Q: What is the target, and where does the binder sit?

A: It is an LpdD-like chaperone-like domain-containing protein from Bacillaceae, possibly just one domain of it. The binder, a nanobody, sits on a mostly helical surface. Every structure and every effect on binding here is computed, not measured.

Q: The target sequence is: MVKCEITRVGEDDLILVTGGTKPHIGAIVLCTWDGIQAHVVSHGLPHHKEEKLYIELAQLWCTTFKKNVVLTGGIHIDNATKEDIEMLVNKTWESFFLLMANNKVSIIK

The starting nanobody, numbered sequentially rather than by an antibody scheme, is: DVQLVESGGGLVQPGGSLRLSCAASESISSNSYSAWYRQGPGEQRELVAVIFSSGVTGYADSVKGRFTISRDNAKNMVYLLMSNLRPEDTAVYYCNRGSPFPWGQGTQVTVSS

This is the structural model for those sequences.
């Protein structure tokens, strides 16, 4: 199961994405909107491979809503097969778009 | 150059239907998603519908039950079938097919009696 949670930080968003058997932090992404395009800074923790996925999630949020976002969390299954990883990626995208569809804050004017 | 071209917009009466199309100018390998957005007069762009590479779809609450997103991978096309259109659906509709495609020109949909 993958869970996406959002916290407002003033005009900015903080999104926690967690999945697998244990909550943990494996990556952090900052995506900022400069009025024209998104800019990304990220860091992945050792032995964690979700950074690339989290960059894609943060960029989508940032460019869609034109808001600064911090996206963090982690997804982990010990000894994951290729099939397990693919399932987790798919579930992550599904959960993330549900969060996007339910996002009621549109304060960009 | 890679471009996304939206088409199928027009003037339609309330309750009517339209099908929007999104074509890529070049063949595009599988992306994580394809999506439709819209921007009404004086409003910000908002997500309308998404389809994932897995085939799963998602919709904004305002269009659930009325709009259907679909794709034809052989033709590299994404569609938005819009039914039971309302005046508040009036907007320029844009497609987006993954990072880092530029936004296209959009296609105008106007719902008016």
């Amino acid at each position: 199961m993958v869970k996406c949670e959002i916290t407002r930080v003033g005009e900015d968003d903080l999104i926690l994405v967690t999945g697998g058997t244990k909550p943990h932090i494996g990556a952090i992404v900052l995506c900022t909107w400069d009025g024209i395009q998104a800019h990304v800074v990220s860091h992945g923790l050792p032995h964690h491979k979700e950074e690339k996925l989290y960059i894609e999630l943060a960029q989508l949020w940032c460019t869609t809503f034109k808001k600064n976002v911090v996206l963090t969390g982690g997804i982990h299954i010990d000894n994951a097969t290729k099939e397990d990883i693919e399932m987790l990626v798919n579930k992550t995208w599904e959960s993330f778009f549900l969060l996007m569809a339910n996002n009621k804050v549109s304060i960009i004017k | 150059d890679v471009q996304l071209v939206e088409s199928g917009g027009g003037l339609v009466q309330p309750g009517g239907s339209l099908r929007l199309s999104c074509a890529a100018s070049e063949s595009i390998s599988s992306n994580s998603y394809s999506a439709w957005y819209r921007q009404g007069p004086g409003e910000q762009r908002e997500l309308v519908a998404v389809i994932f590479s897995s085939g799963v779809t998602g919709y904004a609450d305002s269009v659930k039950g009325r709009f259907t997103i679909s794709r034809d991978n052989a033709k590299n096309m994404v569609y938005l079938l819009m039914s039971n259109l309302r005046p508040e659906d009036t907007a320029v509709y844009y497609c987006n097919r993954g990072s880092p495609f530029p936004w296209g020109q959009g296609t105008q949909v106007t719902v008016s009696s």

The first variant combines Y33S and S54E. Tyr33 in CDR1 packs on the target's Trp93 and Phe97, while Ser54 in CDR2 grazes its Glu94. Does the pair help or hurt?

A: It is predicted to hurt, and no reliable pose emerges. Losing an aromatic ring or placing an acid near Glu94 could each be responsible.

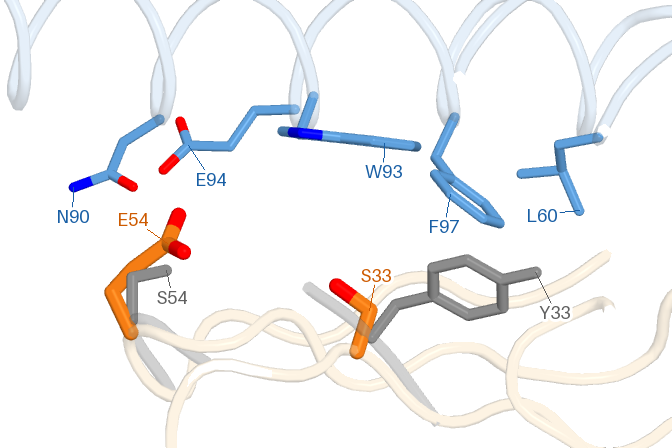
Y33S and S54E overlaid on the earlier pose near the target's Trp93, Glu94 and Phe97, with old side chains gray, new ones orange and target residues blue. In every panel, a dashed line is a polar contact in that particular model; the description keeps to bonds found in a majority of the models.

Q: Asn31 in CDR1 has no steady target contact. How does N31D change binding?

A: It erodes predicted binding and leaves the pose uncertain. The contacts don't explain why.

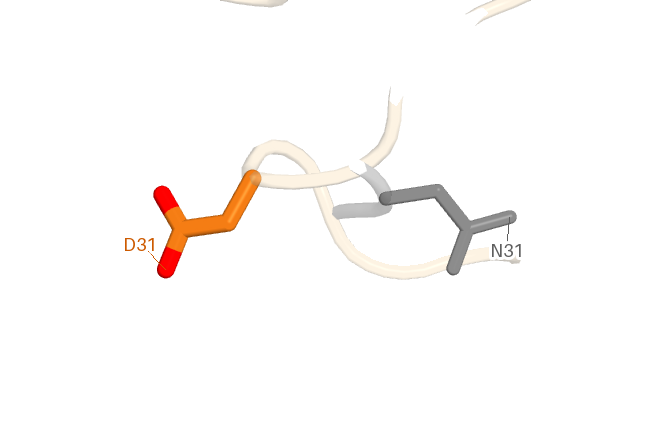
N31D overlaid on the earlier pose, with no target residue close enough to draw.

Q: Ser32 in CDR1 rests on the target's Trp93. Is the effect of S32D positive, negative or null?

A: Negative, in the prediction, again without a dependable pose. A carboxylate may be poorly suited to lying against an indole ring.

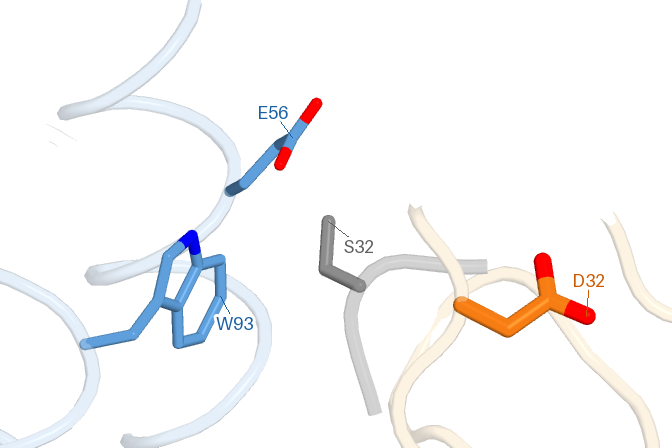
S32D overlaid on the earlier pose beside the target's Glu56 and Trp93.

Q: Phe52 in CDR2 packs on the target's Trp93, Glu94 and Phe97. Does F52H help or hurt?

A: It helps greatly in the model, and this becomes the working design. His52 both packs on Trp93 and hydrogen-bonds to it. The pose shifts: the binder's Tyr33 gains the target's Glu56 and a hydrogen bond to its Leu60 backbone, and framework Tyr37 reaches the target's Thr63. Tyr33 gives up Phe97, and framework Leu47 leaves Phe97 and the target's Met100. Histidine probably suits this spot by keeping a flat ring while adding polar atoms.

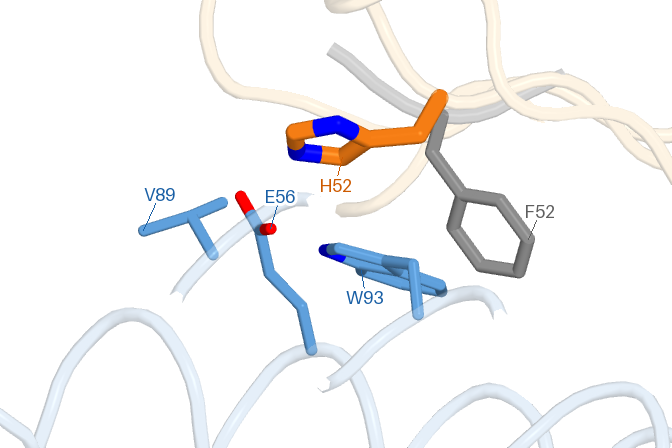
F52H, with the old binder overlaid on the new pose, near the target's Glu56, Val89 and Trp93.

Q: Gly98 in CDR3 just brushes the target's Gln59. What does G98Q do to binding?

A: It weakens predicted binding. The glutamine only skims the target's Ile55, Glu56 and Gln59, perhaps too little to repay the loss of glycine's flexibility.

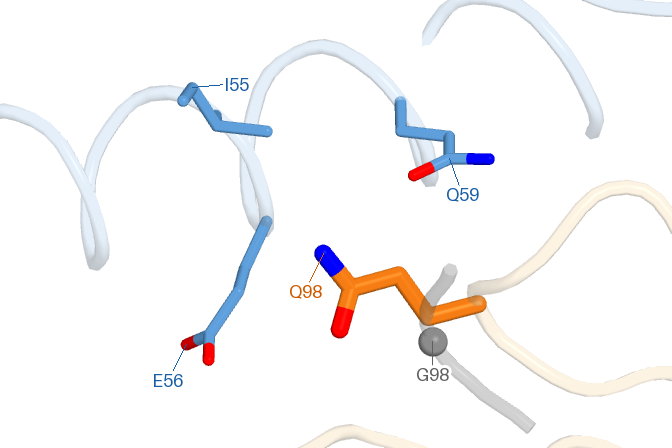
G98Q beside the target's Ile55, Glu56 and Gln59.

Q: The binder's Ser32 now lightly touches the target's Glu56. Which way does S32N move affinity?

A: The computed effect is negative. Asparagine keeps that faint contact, but the binder's Tyr33 loses its hydrogen bond to the target's Leu60, and the binder's Val50 stops packing there. The larger side chain may disturb how its neighbours sit.

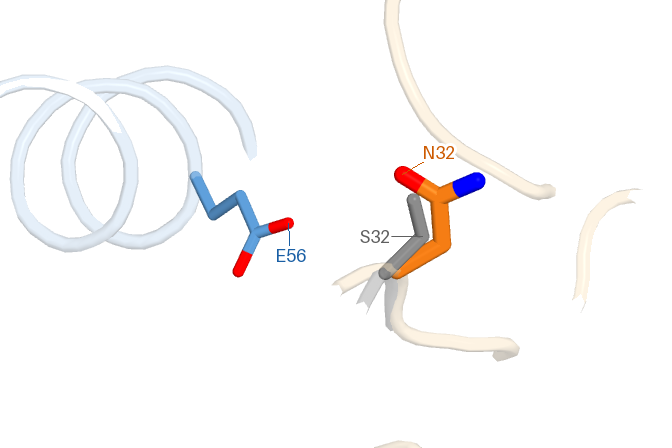
S32N beside the target's Glu56.

Q: S32T comes with H52F, changing the serine by the target's Glu56 and the histidine bonded to its Trp93. Help or hurt?

A: They are predicted to hurt badly, and the pose is different. Thr32 has no steady contact, and Phe52 packs on Glu56 and Trp93 without the hydrogen bond. That fits the earlier benefit of histidine, though threonine may share the blame.

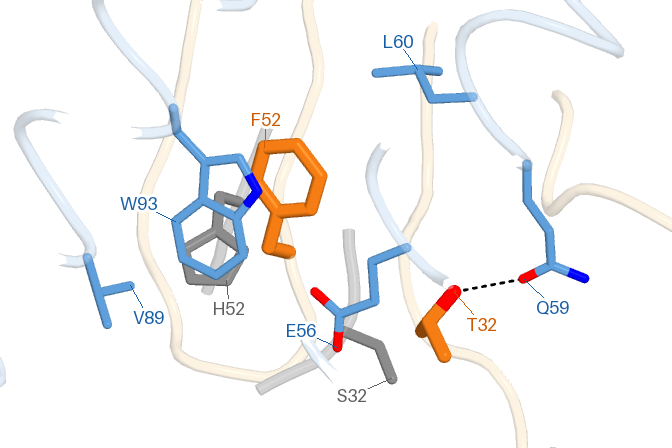
S32T and H52F near the target's Glu56, Leu60 and Trp93.

Q: How does S32P, at that same serine by the target's Glu56, change binding?

A: It sharply erodes modelled binding. Proline packs on the target's Glu56 and Trp93, and in a shifted pose the binder's His52 and Thr57 reach the target's Phe97 and Ile108, respectively. But the binder loses hydrogen bonds from Tyr33 to Leu60 and from Ser54 to Asn90, along with Val56's packing on Trp93. Proline's rigid backbone may force this poor trade.

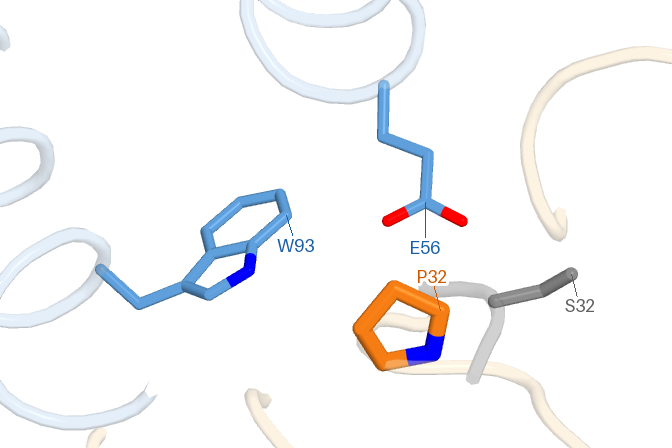
S32P beside the target's Glu56 and Trp93.

Q: S32T and Y33A alter that serine and the tyrosine that packs on the target's Glu56, Leu60 and Trp93 and bonds to Leu60's backbone. Positive, negative or null?

A: Strongly negative in the prediction, with no trustworthy pose. Removing so well-connected a ring is a plausible cause, but neither mutation is tested alone.

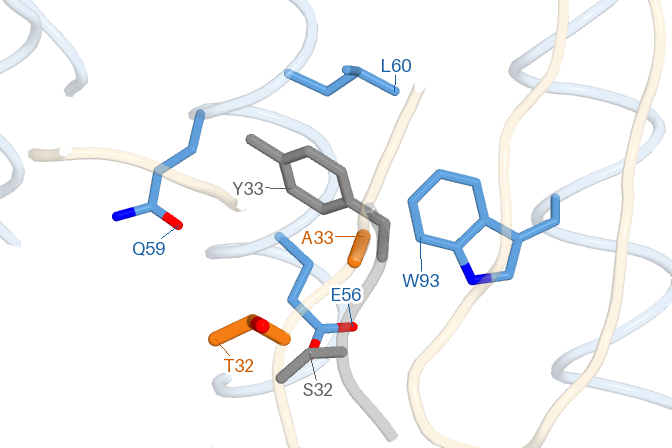
S32T and Y33A near the target's Glu56, Leu60 and Trp93.

Q: The binder's Asn31 now grazes the target's Lys52 and Glu56. Does N31M help or hurt?

A: It is expected to hurt. Methionine finds no steady partner, and the binder's Tyr33 loses its hydrogen bond to Leu60. A greasy side chain seems to gain nothing at this charged edge.

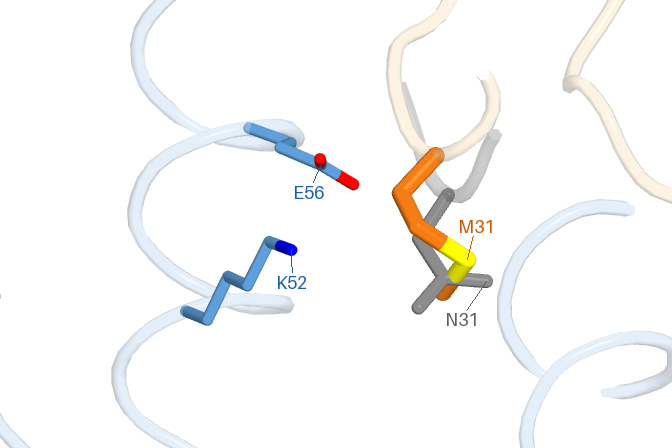
N31M near the target's Lys52 and Glu56.

Q: Pro100 in CDR3 makes marginal contact with the target's Gln59. How does P100Y affect binding?

A: It reduces predicted binding. Tyrosine merely brushes the target's Ile55 and Gln59, while the binder's Tyr33 and Ser54 lose their hydrogen bonds and its Val56 leaves Trp93. Proline may help hold a useful loop shape.

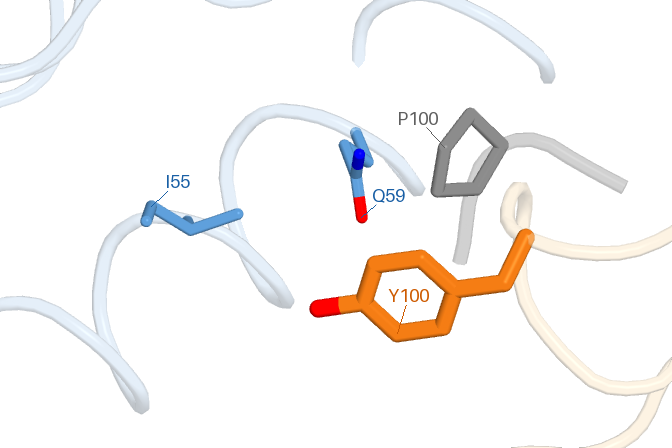
P100Y beside the target's Ile55 and Gln59.

Q: Y33M and G98R replace the tyrosine on the target's Glu56, Leu60 and Trp93 and the glycine near its Gln59. What is the effect on affinity?

A: The modelled effect is heavily negative, and no pose is convincing. Methionine lacks the ring and hydroxyl, and arginine adds bulk and charge, so either could be at fault.

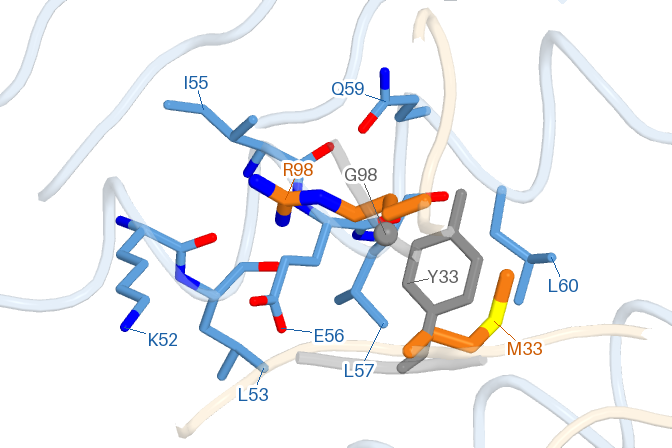
Y33M and G98R overlaid on the earlier pose near the target's Glu56, Gln59 and Leu60.

Q: N31T and G98T change the asparagine skimming the target's Lys52 and Glu56 and the glycine skimming its Gln59. Help or hurt?

A: They hurt, by prediction. Thr31 has no steady contact, although Thr98 packs on Glu56 and its backbone hydrogen-bonds to Gln59. The contacts alone don't account for the decline.

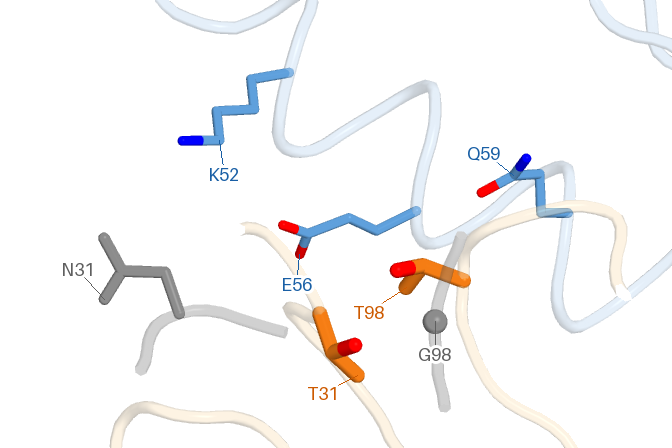
N31T and G98T near the target's Lys52, Glu56 and Gln59.

Q: The binder's Ser54 hydrogen-bonds to the target's Asn90, and Phe101 in CDR3 has no steady contact. How do S54H and F101Y together change binding?

A: They boost predicted binding, and both join the working design. His54 lightly touches the target's Val89, and Tyr101 its Gln37. The binder's Tyr33 loses its Leu60 hydrogen bond and its packing on Trp93, so that bond appears dispensable. The contacts don't explain the gain, and neither mutation can be credited alone.

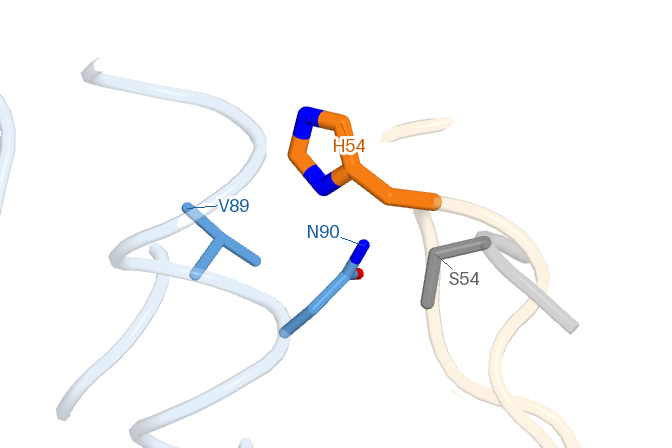
S54H beside the target's Val89 and Asn90.

Q: The binder's Gly98 still barely reaches the target's Gln59. On this background, is G98Q positive, negative or null?

A: Negative again in the model. Glutamine now packs on the target's Glu56, but the loop may simply sit better with glycine.

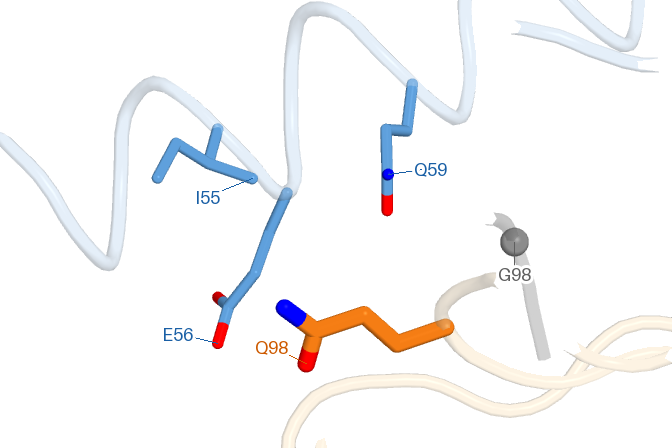
G98Q near the target's Ile55, Glu56 and Gln59.

Q: Val56 in CDR2 packs on the target's Asn90 and Trp93. Does V56F help or hurt?

A: It is predicted to help, and it is carried forward. Phe56 lies against the target's Trp93, Glu94 and Phe97. The binder's Tyr33 and Val50 gain packing on Trp93 and its Leu47 regains Phe97, though Tyr33 leaves Gln59. The larger ring probably covers this aromatic patch more fully.

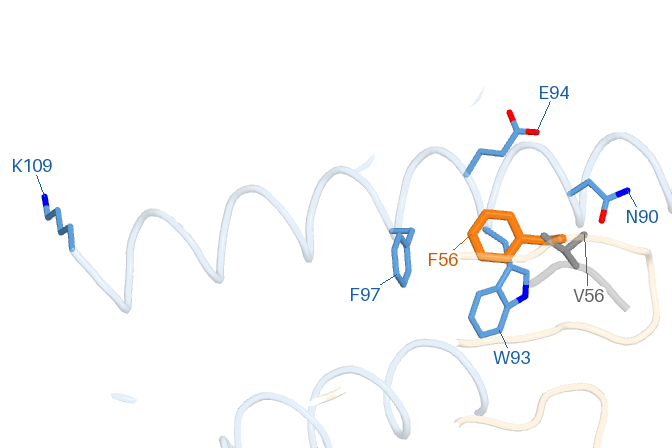
V56F near the target's Asn90, Trp93, Glu94 and Phe97.

Q: Which design is best overall?

A: The one carrying F52H, S54H, V56F and F101Y. Its predicted binding is far better than the start's, and its modelled interface is confident.

Its sequence is: DVQLVESGGGLVQPGGSLRLSCAASESISSNSYSAWYRQGPGEQRELVAVIHSHGFTGYADSVKGRFTISRDNAKNMVYLLMSNLRPEDTAVYYCNRGSPYPWGQGTQVTVSS

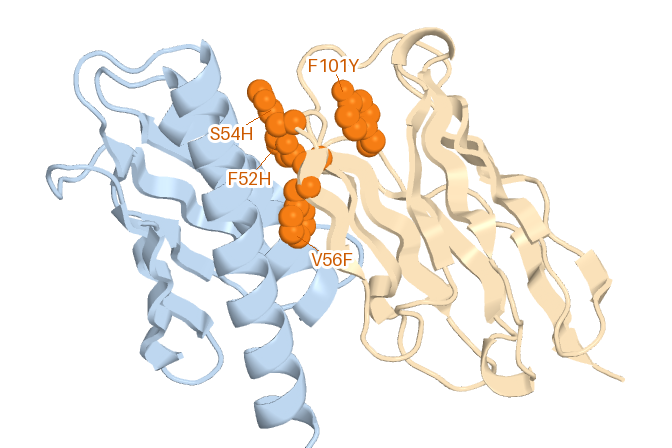
The final complex, with the target pale blue, the binder pale orange and side chains that differ from the start as orange spheres.

Q: What does this target want from a binder?

A: The predictions favor covering the target's Leu60, Trp93 and Phe97 with rings and hydrophobic side chains, supplied by the binder's Tyr33, Leu47, Val50 and Phe56. At binder position 52 they favor a polar ring: histidine ends up hydrogen-bonded to the target's Glu56 and Trp93. The binder's His54 packs on Val89, with its backbone bonded to Asn90.

The framework contributes too. Its Tyr37 and Trp103 pack on the target's Thr63, and Tyr37, Gln44 and Trp103 hydrogen-bond to the target's Thr64, Lys66 and Ile36 backbone, respectively.

The predictions also favor keeping the binder's Asn31, Ser32, Gly98 and Pro100. Avoid acids at 31 and 32, proline at 32, and added bulk at 98 or 100. Keep Tyr33 as well, since every variant replacing it fares worse, though each carries a second mutation.